# Designing a minibinder for ribosomal protein L10

The surface we are looking at belongs to bacterial 50S ribosomal protein L10. It spans a helix, a neighbouring strand and nearby loops, with hydrophobic side chains bordered by charged ones. Our binder has 70 residues in three helices.

Target sequence: MPSEKNQDELAQLTEKLDKAKAVYFTDFLGLDVSSITELRSEFFKASIEFKVAKNTLLKLAAENINLEGLDDFLVGSTAIAISYDEPTAPAKVLKKFTEDHDKPEVKAILFDGEVLDGSEYLKFATLPTKMNYLLS

Starting binder: MKKMSKEEIQAILNKLKKNNLGFGEDELEFYESLKEEFEENGAADELTLEALREIIAFVKKEIAKEKAKQ

The two are predicted to dock like this:
Amino acid sequence: MPSEKNQDELAQLTEKLDKAKAVYFTDFLGLDVSSITELRSEFFKASIEFKVAKNTLLKLAAENINLEGLDDFLVGSTAIAISYDEPTAPAKVLKKFTEDHDKPEVKAILFDGEVLDGSEYLKFATLPTKMNYLLS
Amino acid sequence: MKKMSKEEIQAILNKLKKNNLGFGEDELEFYESLKEEFEENGAADELTLEALREIIAFVKKEIAKEKAKQ
């Protein structure tokens, strides 16, 4: 049985993976703390949740929602960028950030219940923002 | 391996203070989780870990200040 803290984190991760419109799994290895702080600030400005998560808990959360295909991507250090409404917003932030920093690597994308290779985030970054025409 | 100078630590603390980003429980959880991952992976030198300890202490202090105003 995981600890009480890990049980709470697992429940939160399970809910987040289940309810998110898109989740981008990133590897933050090679970024210094100053750069990680900058990335977190950019996600915050875009209303994107950014969270460091243990691979073991992410694997269990994926199992809880019957998600297949994620486990092989969950290697090394992982931070997740979560969007509940606009699935392309995290990709746009990541593309702009990596132009200046070469990192982080996007390992995988969870979109509408399907796991995609992280390299596909660049395709998402070029898509029109759905929210733009809804707000105009 | 990453090394962080004292000037870089102060710049991060100033950015957190200026942007009001580091004053909630979510920010505390983020930096504590980041430090734990660096410790477990052996991916950070002692200066980087010291920087994370300073940031965590700063965030805890700011959370306490906010609670005291309420």

All structures and binding effects here come from computation, not measurement. Each trial edits the current lead, the best binder so far.

## 1. Leu16Met and Asn19Gly

In the binder's first helix, Leu16 grazes target Thr37, and Asn19 grazes Ser41. Predicted binding is improved, and both edits stay.

Met16 remains peripheral and Gly19 makes no lasting contact, but binder Leu21 now reaches target Arg40. Glycine may help the following loop settle.

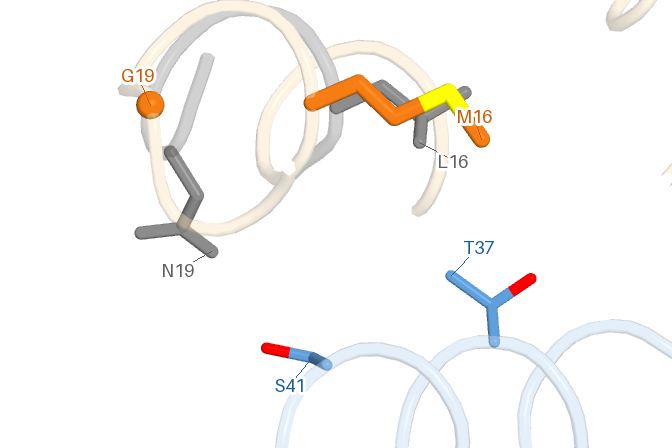
Asn19Gly and Leu16Met near target Thr37 and Ser41, with old side chains gray, new ones orange and target residues blue. Dashes in these pictures mark polar contacts in a single prediction; some don't hold up in repeat predictions, and the text doesn't count them.

## 2. Gly22Arg and Glu27Arg

Loop residue Gly22 has no regular partner, while Glu27, in the second helix, forms a salt bridge with target Arg40. The variant is a far poorer predicted binder, so the current lead stands.

No reliable complex emerges. Placing a positive charge opposite Arg40 is a plausible cause.

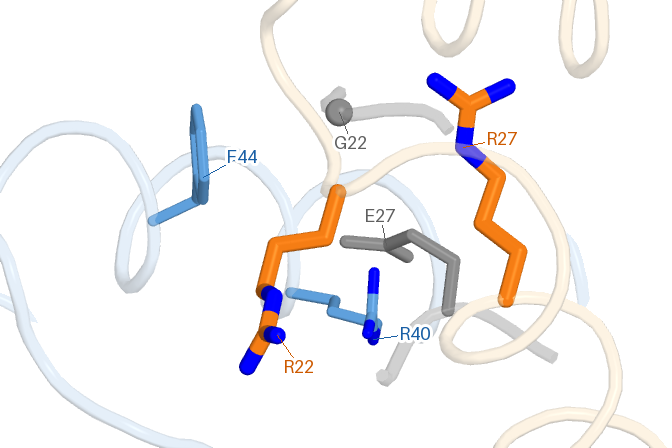
Glu27Arg and Gly22Arg with target Arg40 and Phe44.

## 3. Leu21Ile and Phe30Tyr

Leu21 lies against target Arg40, Ser41 and Phe44. Phe30, in the second helix, nestles among Ile36, Arg40, Phe50 and Val52. Predicted binding is greatly reduced, and we discard both edits.

The placement becomes uncertain. A buried hydroxyl or altered branching could spoil a close fit.

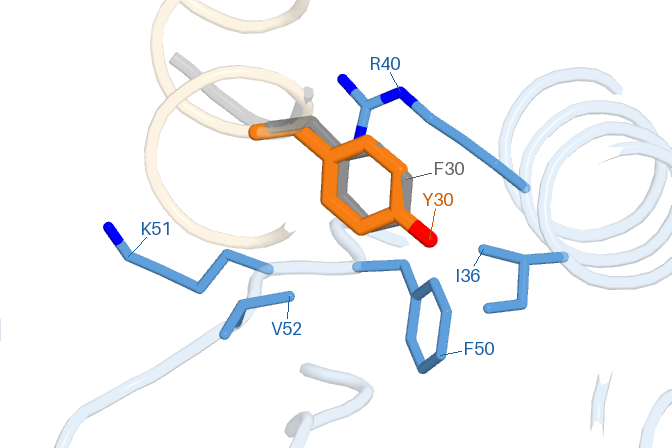
Phe30Tyr among target Ile36, Arg40, Phe50, Lys51 and Val52.

## 4. Gly22Pro, Glu27Asp, Glu37Phe and Ile55Val

Gly22 is free, Glu27 pairs with target Arg40, Glu37 touches Val52, and third-helix Ile55 brushes Val33. This is expected to be a weaker binder and is set aside.

Asp27 keeps the bridge, Pro22 meets target Phe44, and Phe37 reaches Phe28 and Ser77. However, binder Leu21 loses Arg40 and binder Glu40 loses Lys54, perhaps offsetting those gains.

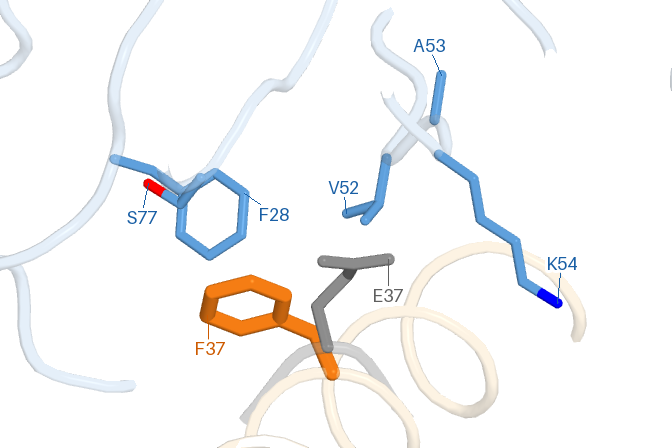
Glu37Phe near target Phe28, Val52 and Ser77.

## 5. Leu21Glu and Phe38Tyr

Leu21 covers target Arg40, Ser41 and Phe44, and second-helix Phe38 touches Phe28 and Ile36. The result is a poorer predicted binder, which we drop.

Tyr38 hydrogen-bonds to the backbone of target Leu31 but leaves Ile36, and Glu21 disengages. Lost hydrophobic contact probably outweighs the new bond.

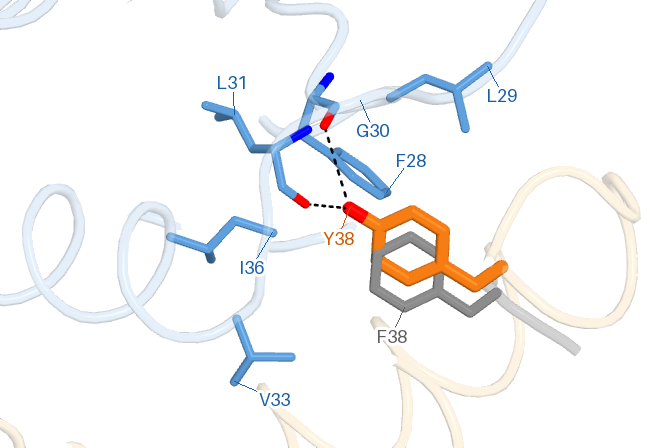
Phe38Tyr near target Phe28, Leu31 and Ile36.

## 6. Asn20Gly, Glu27Asp, Glu37Thr and Asn41Leu

Loop residue Asn20 skims target Phe44. Along the second helix, Glu27 pairs with Arg40, Glu37 touches Val52, and Asn41 brushes Ser77. We get a better predicted binder, which becomes the current lead.

Asp27 preserves the bridge. Binder Thr37 contacts target Phe28 and Ser77, while Leu41 covers Gly76 and Ser77. This wider coverage may compensate for binder Glu40 losing Lys54, though no edit is tested alone.

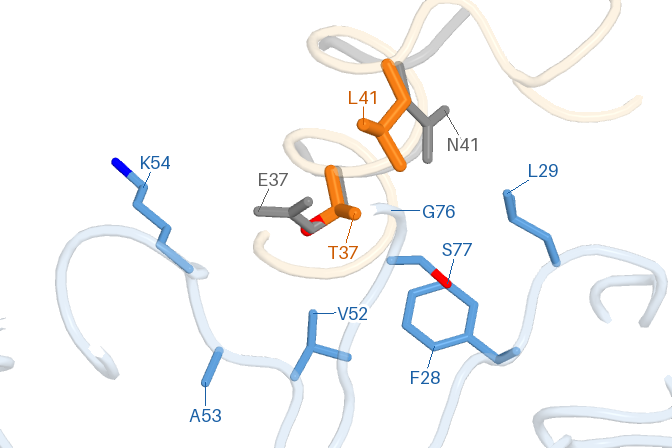
Glu37Thr and Asn41Leu near target Phe28, Gly76 and Ser77.

## 7. Ile9Ala and Glu29Ile

First-helix Ile9 has no lasting target contact, and second-helix Glu29 forms a salt bridge with target Lys51. Predicted binding is greatly improved, and both edits carry forward.

Neither new residue engages the target. Binder Leu34 gains target Val33, while Phe38 loses Ile36. Glu29 starts out near target Glu9, so relieved repulsion might contribute, but the contacts do not explain so large a gain.

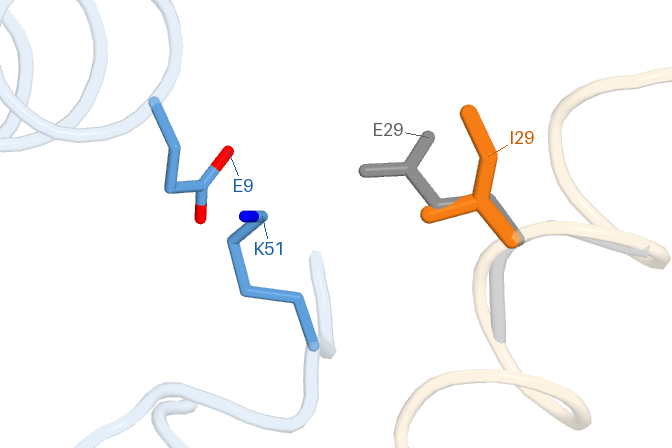
Glu29Ile with target Glu9 and Lys51.

## 8. Glu36Thr and Leu52Tyr

Second-helix Glu36 pairs with target Lys54, and third-helix Leu52 rests against Val33. We expect a much weaker binder and keep the current lead.

No dependable arrangement is found. Threonine cannot form the salt bridge, and tyrosine may crowd Val33.

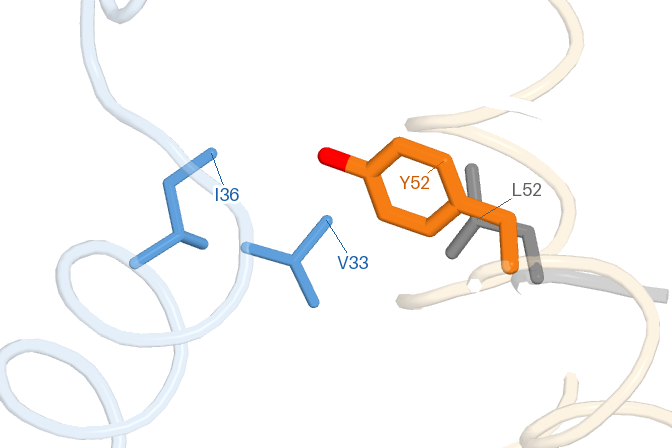
Leu52Tyr near target Val33 and Ile36.

## 9. Ile12His, Leu21Tyr, Leu34Ala and Thr48Ile

First-helix Ile12 contacts target Val33, Ser34 and Thr37, and Leu21 spans Arg40, Ser41 and Phe44. Second-helix Leu34 touches Phe28, Val33 and Ile36, while third-helix Thr48 grazes Val33. Predicted binding is sharply reduced, so none stays.

The binder shifts, bringing His12 to target Thr37 and Glu38. Tyr21 retains only Phe44, and Ala34 only Phe28, suggesting poorer hydrophobic packing.

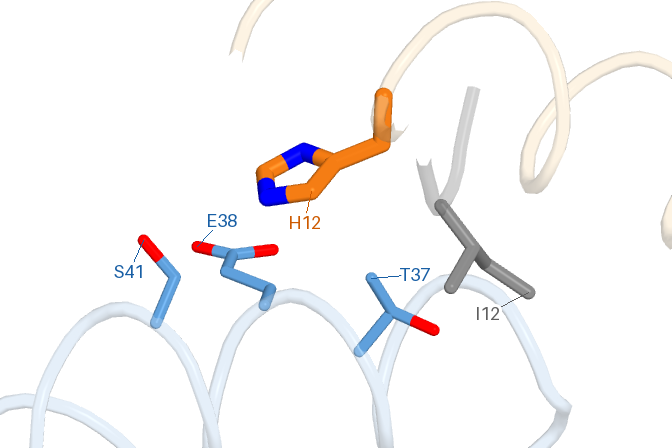
Ile12His near target Thr37, Glu38 and Ser41, with the old binder laid onto the new pose.

## 10. Gly19Ser and Leu21Gly

Gly19 now skirts target Ser41, Phe44 and Lys45, beside Leu21's patch of Arg40, Ser41 and Phe44. This is a much poorer predicted binder and goes no further.

Ser19 stays marginal, and Gly21 has no side chain to cover the patch, the likelier source of the loss.

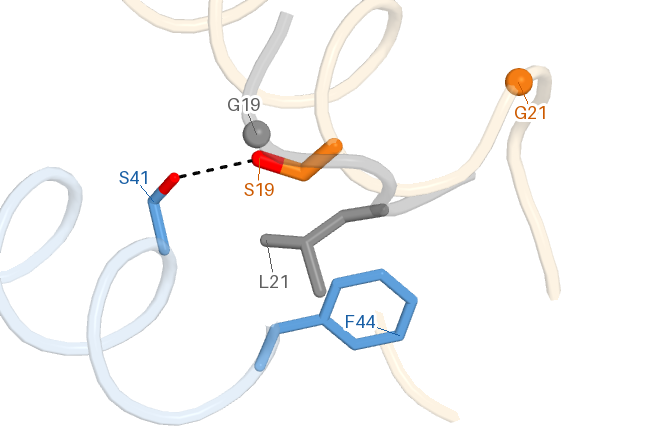
Leu21Gly and Gly19Ser near target Ser41 and Phe44, with the old binder laid onto the new pose.

## 11. Leu34Met, Phe38Tyr, Leu52Arg and Ile55Gln

Leu34 touches target Phe28, Val33 and Ile36. Phe38 meets Phe28, Leu52 meets Val33, and Ile55 has no regular partner. The current lead remains, as predicted binding is greatly reduced.

Met34 loses target Val33 and Tyr38 adds Leu29. Arg52 hydrogen-bonds to the Leu31 backbone, and Gln55 to Thr37. Burying polar groups around Val33 may cost more than these bonds return.

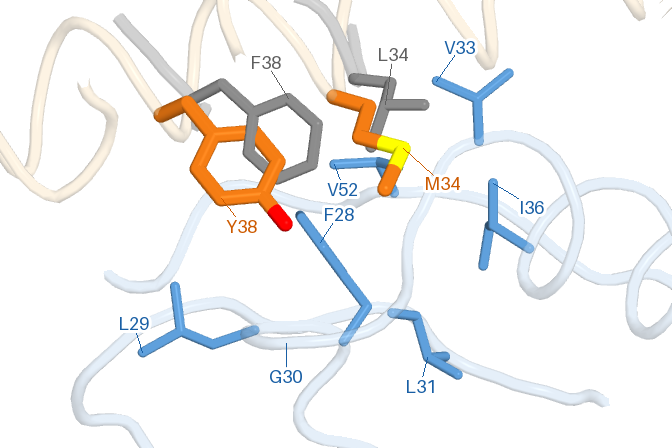
Leu34Met and Phe38Tyr near target Phe28, Leu29, Val33 and Ile36.

## 12. Leu21Phe, Asp27Glu, Glu36Gln and Ile55Phe

Leu21 occupies its patch by target Phe44, Asp27 and Glu36 pair with Arg40 and Lys54, and Ile55 is free. Together the edits give a far poorer predicted binder, and are dropped.

The complex cannot be placed with confidence. Earlier leads tolerate Glu27, so suspicion falls on the bulky rings or the lost charge.

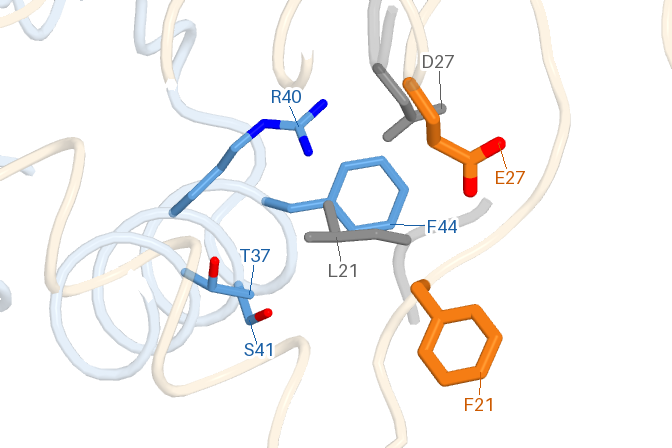
Leu21Phe and Asp27Glu near target Arg40, Ser41 and Phe44, with the variant laid onto the earlier pose.

## 13. Gly20Leu and Asp26Phe

Gly20 skims target Phe44, and second-helix Asp26 skims Arg40. The variant is expected to be a much weaker binder, so we leave it.

Both replacements remain peripheral. Binder Lys15 loses target Ser34 and Thr37, and Leu34 loses Val33. The loop may need glycine's flexibility, or Arg40 may favor a nearby acid.

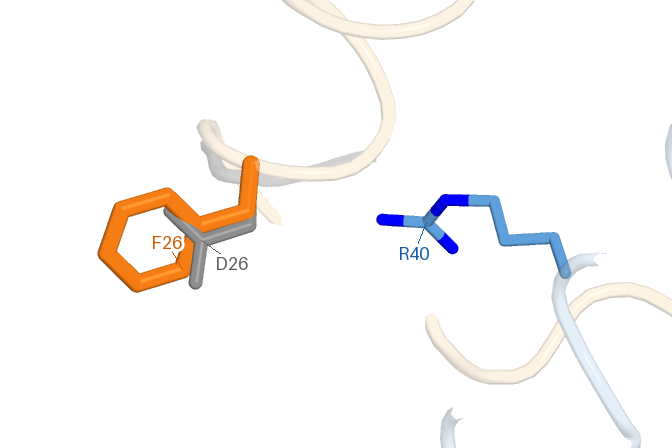
Asp26Phe beside target Arg40.

## 14. Phe30Glu, Tyr31Phe, Glu36Gln and Leu41Arg

Along the second helix, Phe30 fills the site between target Ile36 and Val52, Tyr31 hydrogen-bonds to Thr37, Glu36 pairs with Lys54, and Leu41 covers Leu29, Gly76 and Ser77. Predicted binding is severely reduced, and the current lead holds.

No trustworthy structure results. Charges replace hydrophobic groups while polar links disappear, and any of these could matter.

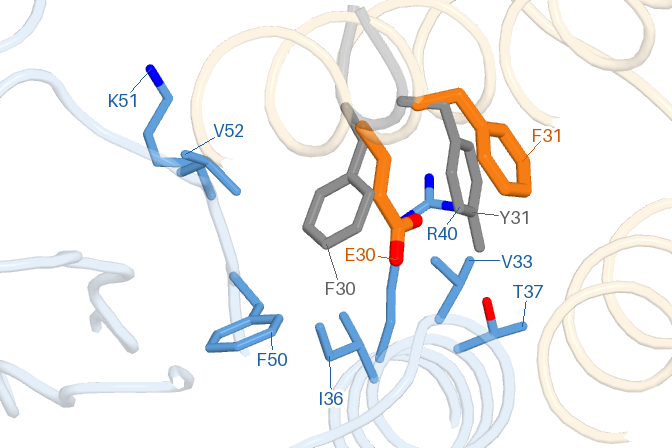
Phe30Glu and Tyr31Phe near target Ile36, Thr37, Phe50 and Val52, with the variant laid onto the earlier pose.

## 15. Ile12Glu, Met16Ile, Gly20Leu and Ser33Leu

Ile12 lies over target Val33, Ser34 and Thr37. Met16 grazes Thr37 and Arg40, Gly20 grazes Phe44, and second-helix Ser33 touches Val52. This far poorer predicted binder is also set aside.

Ile16 takes over Ile12's partners, and Leu33 adds target Lys54. Glu12 hydrogen-bonds to Ser34 but approaches Asp32, where repulsion is likely. As in trial 13, Leu20 accompanies the loss of binder Lys15's contacts.

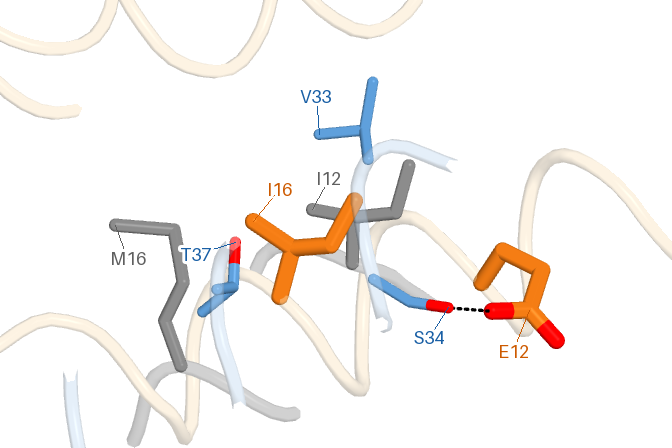
Ile12Glu and Met16Ile near target Val33, Ser34 and Thr37, with the old binder laid onto the new pose.

## 16. Lys15Arg, Gly19Ala, Leu21Gln and Ala43Lys

First-helix Lys15 hydrogen-bonds to target Ser34 and touches Thr37. Gly19 borders Leu21's patch of Arg40, Ser41 and Phe44, and loop residue Ala43 brushes Leu29. We expect a much weaker binder and retain the current lead.

Arg15 still bonds to target Ser34, and Lys43 contacts Leu29. Gln21 keeps only Phe44, again suggesting that leucine fits best.

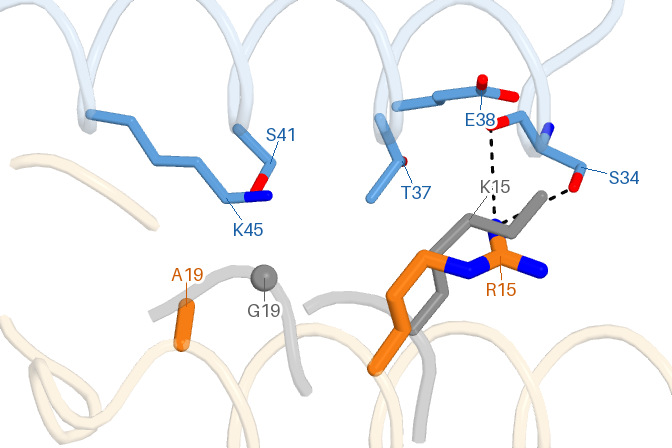
Lys15Arg and Gly19Ala near target Ser34, Thr37 and Ser41.

## What this target wants

The best design comes from trial 7 and includes the edits from trials 1 and 6. It is a far better predicted binder than the start, with a confidently modelled interface.

Final binder: MKKMSKEEAQAILNKMKKGGLGFGEDDLIFYESLKETFEELGAADELTLEALREIIAFVKKEIAKEKAKQ

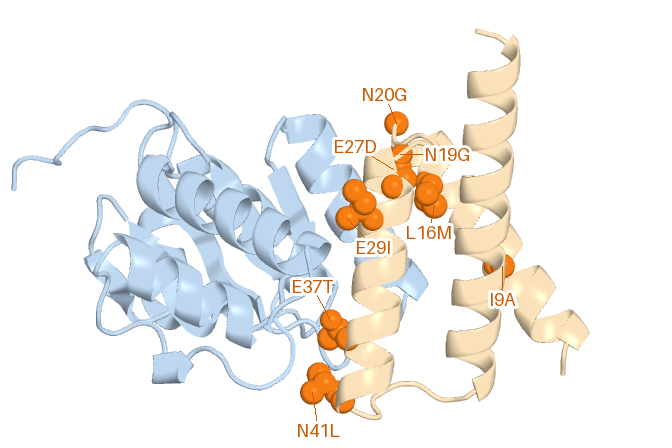
The final complex, with the target pale blue, the binder pale orange and changed side chains as orange spheres.

The predictions favor a hydrophobic center: binder Phe30 between target Ile36 and Val52, Leu34 and Phe38 against Phe28, and Ile12 and Leu52 against Val33. They favor Leu21 by target Phe44, with glycines just before it, and Thr37 and Leu41 by target Ser77.

Around that center, they favor binder acids at 27 and 36, facing target Arg40 and Lys54. Binder Lys15 and Tyr31 supply hydrogen bonds to target Ser34 and Thr37, while position 29 needs no salt bridge.

They disfavor replacing Leu21, enlarging Gly20, putting like charges together, and trading hydrophobic contacts for polar ones. Because every trial combines edits, these single-position preferences remain inferences.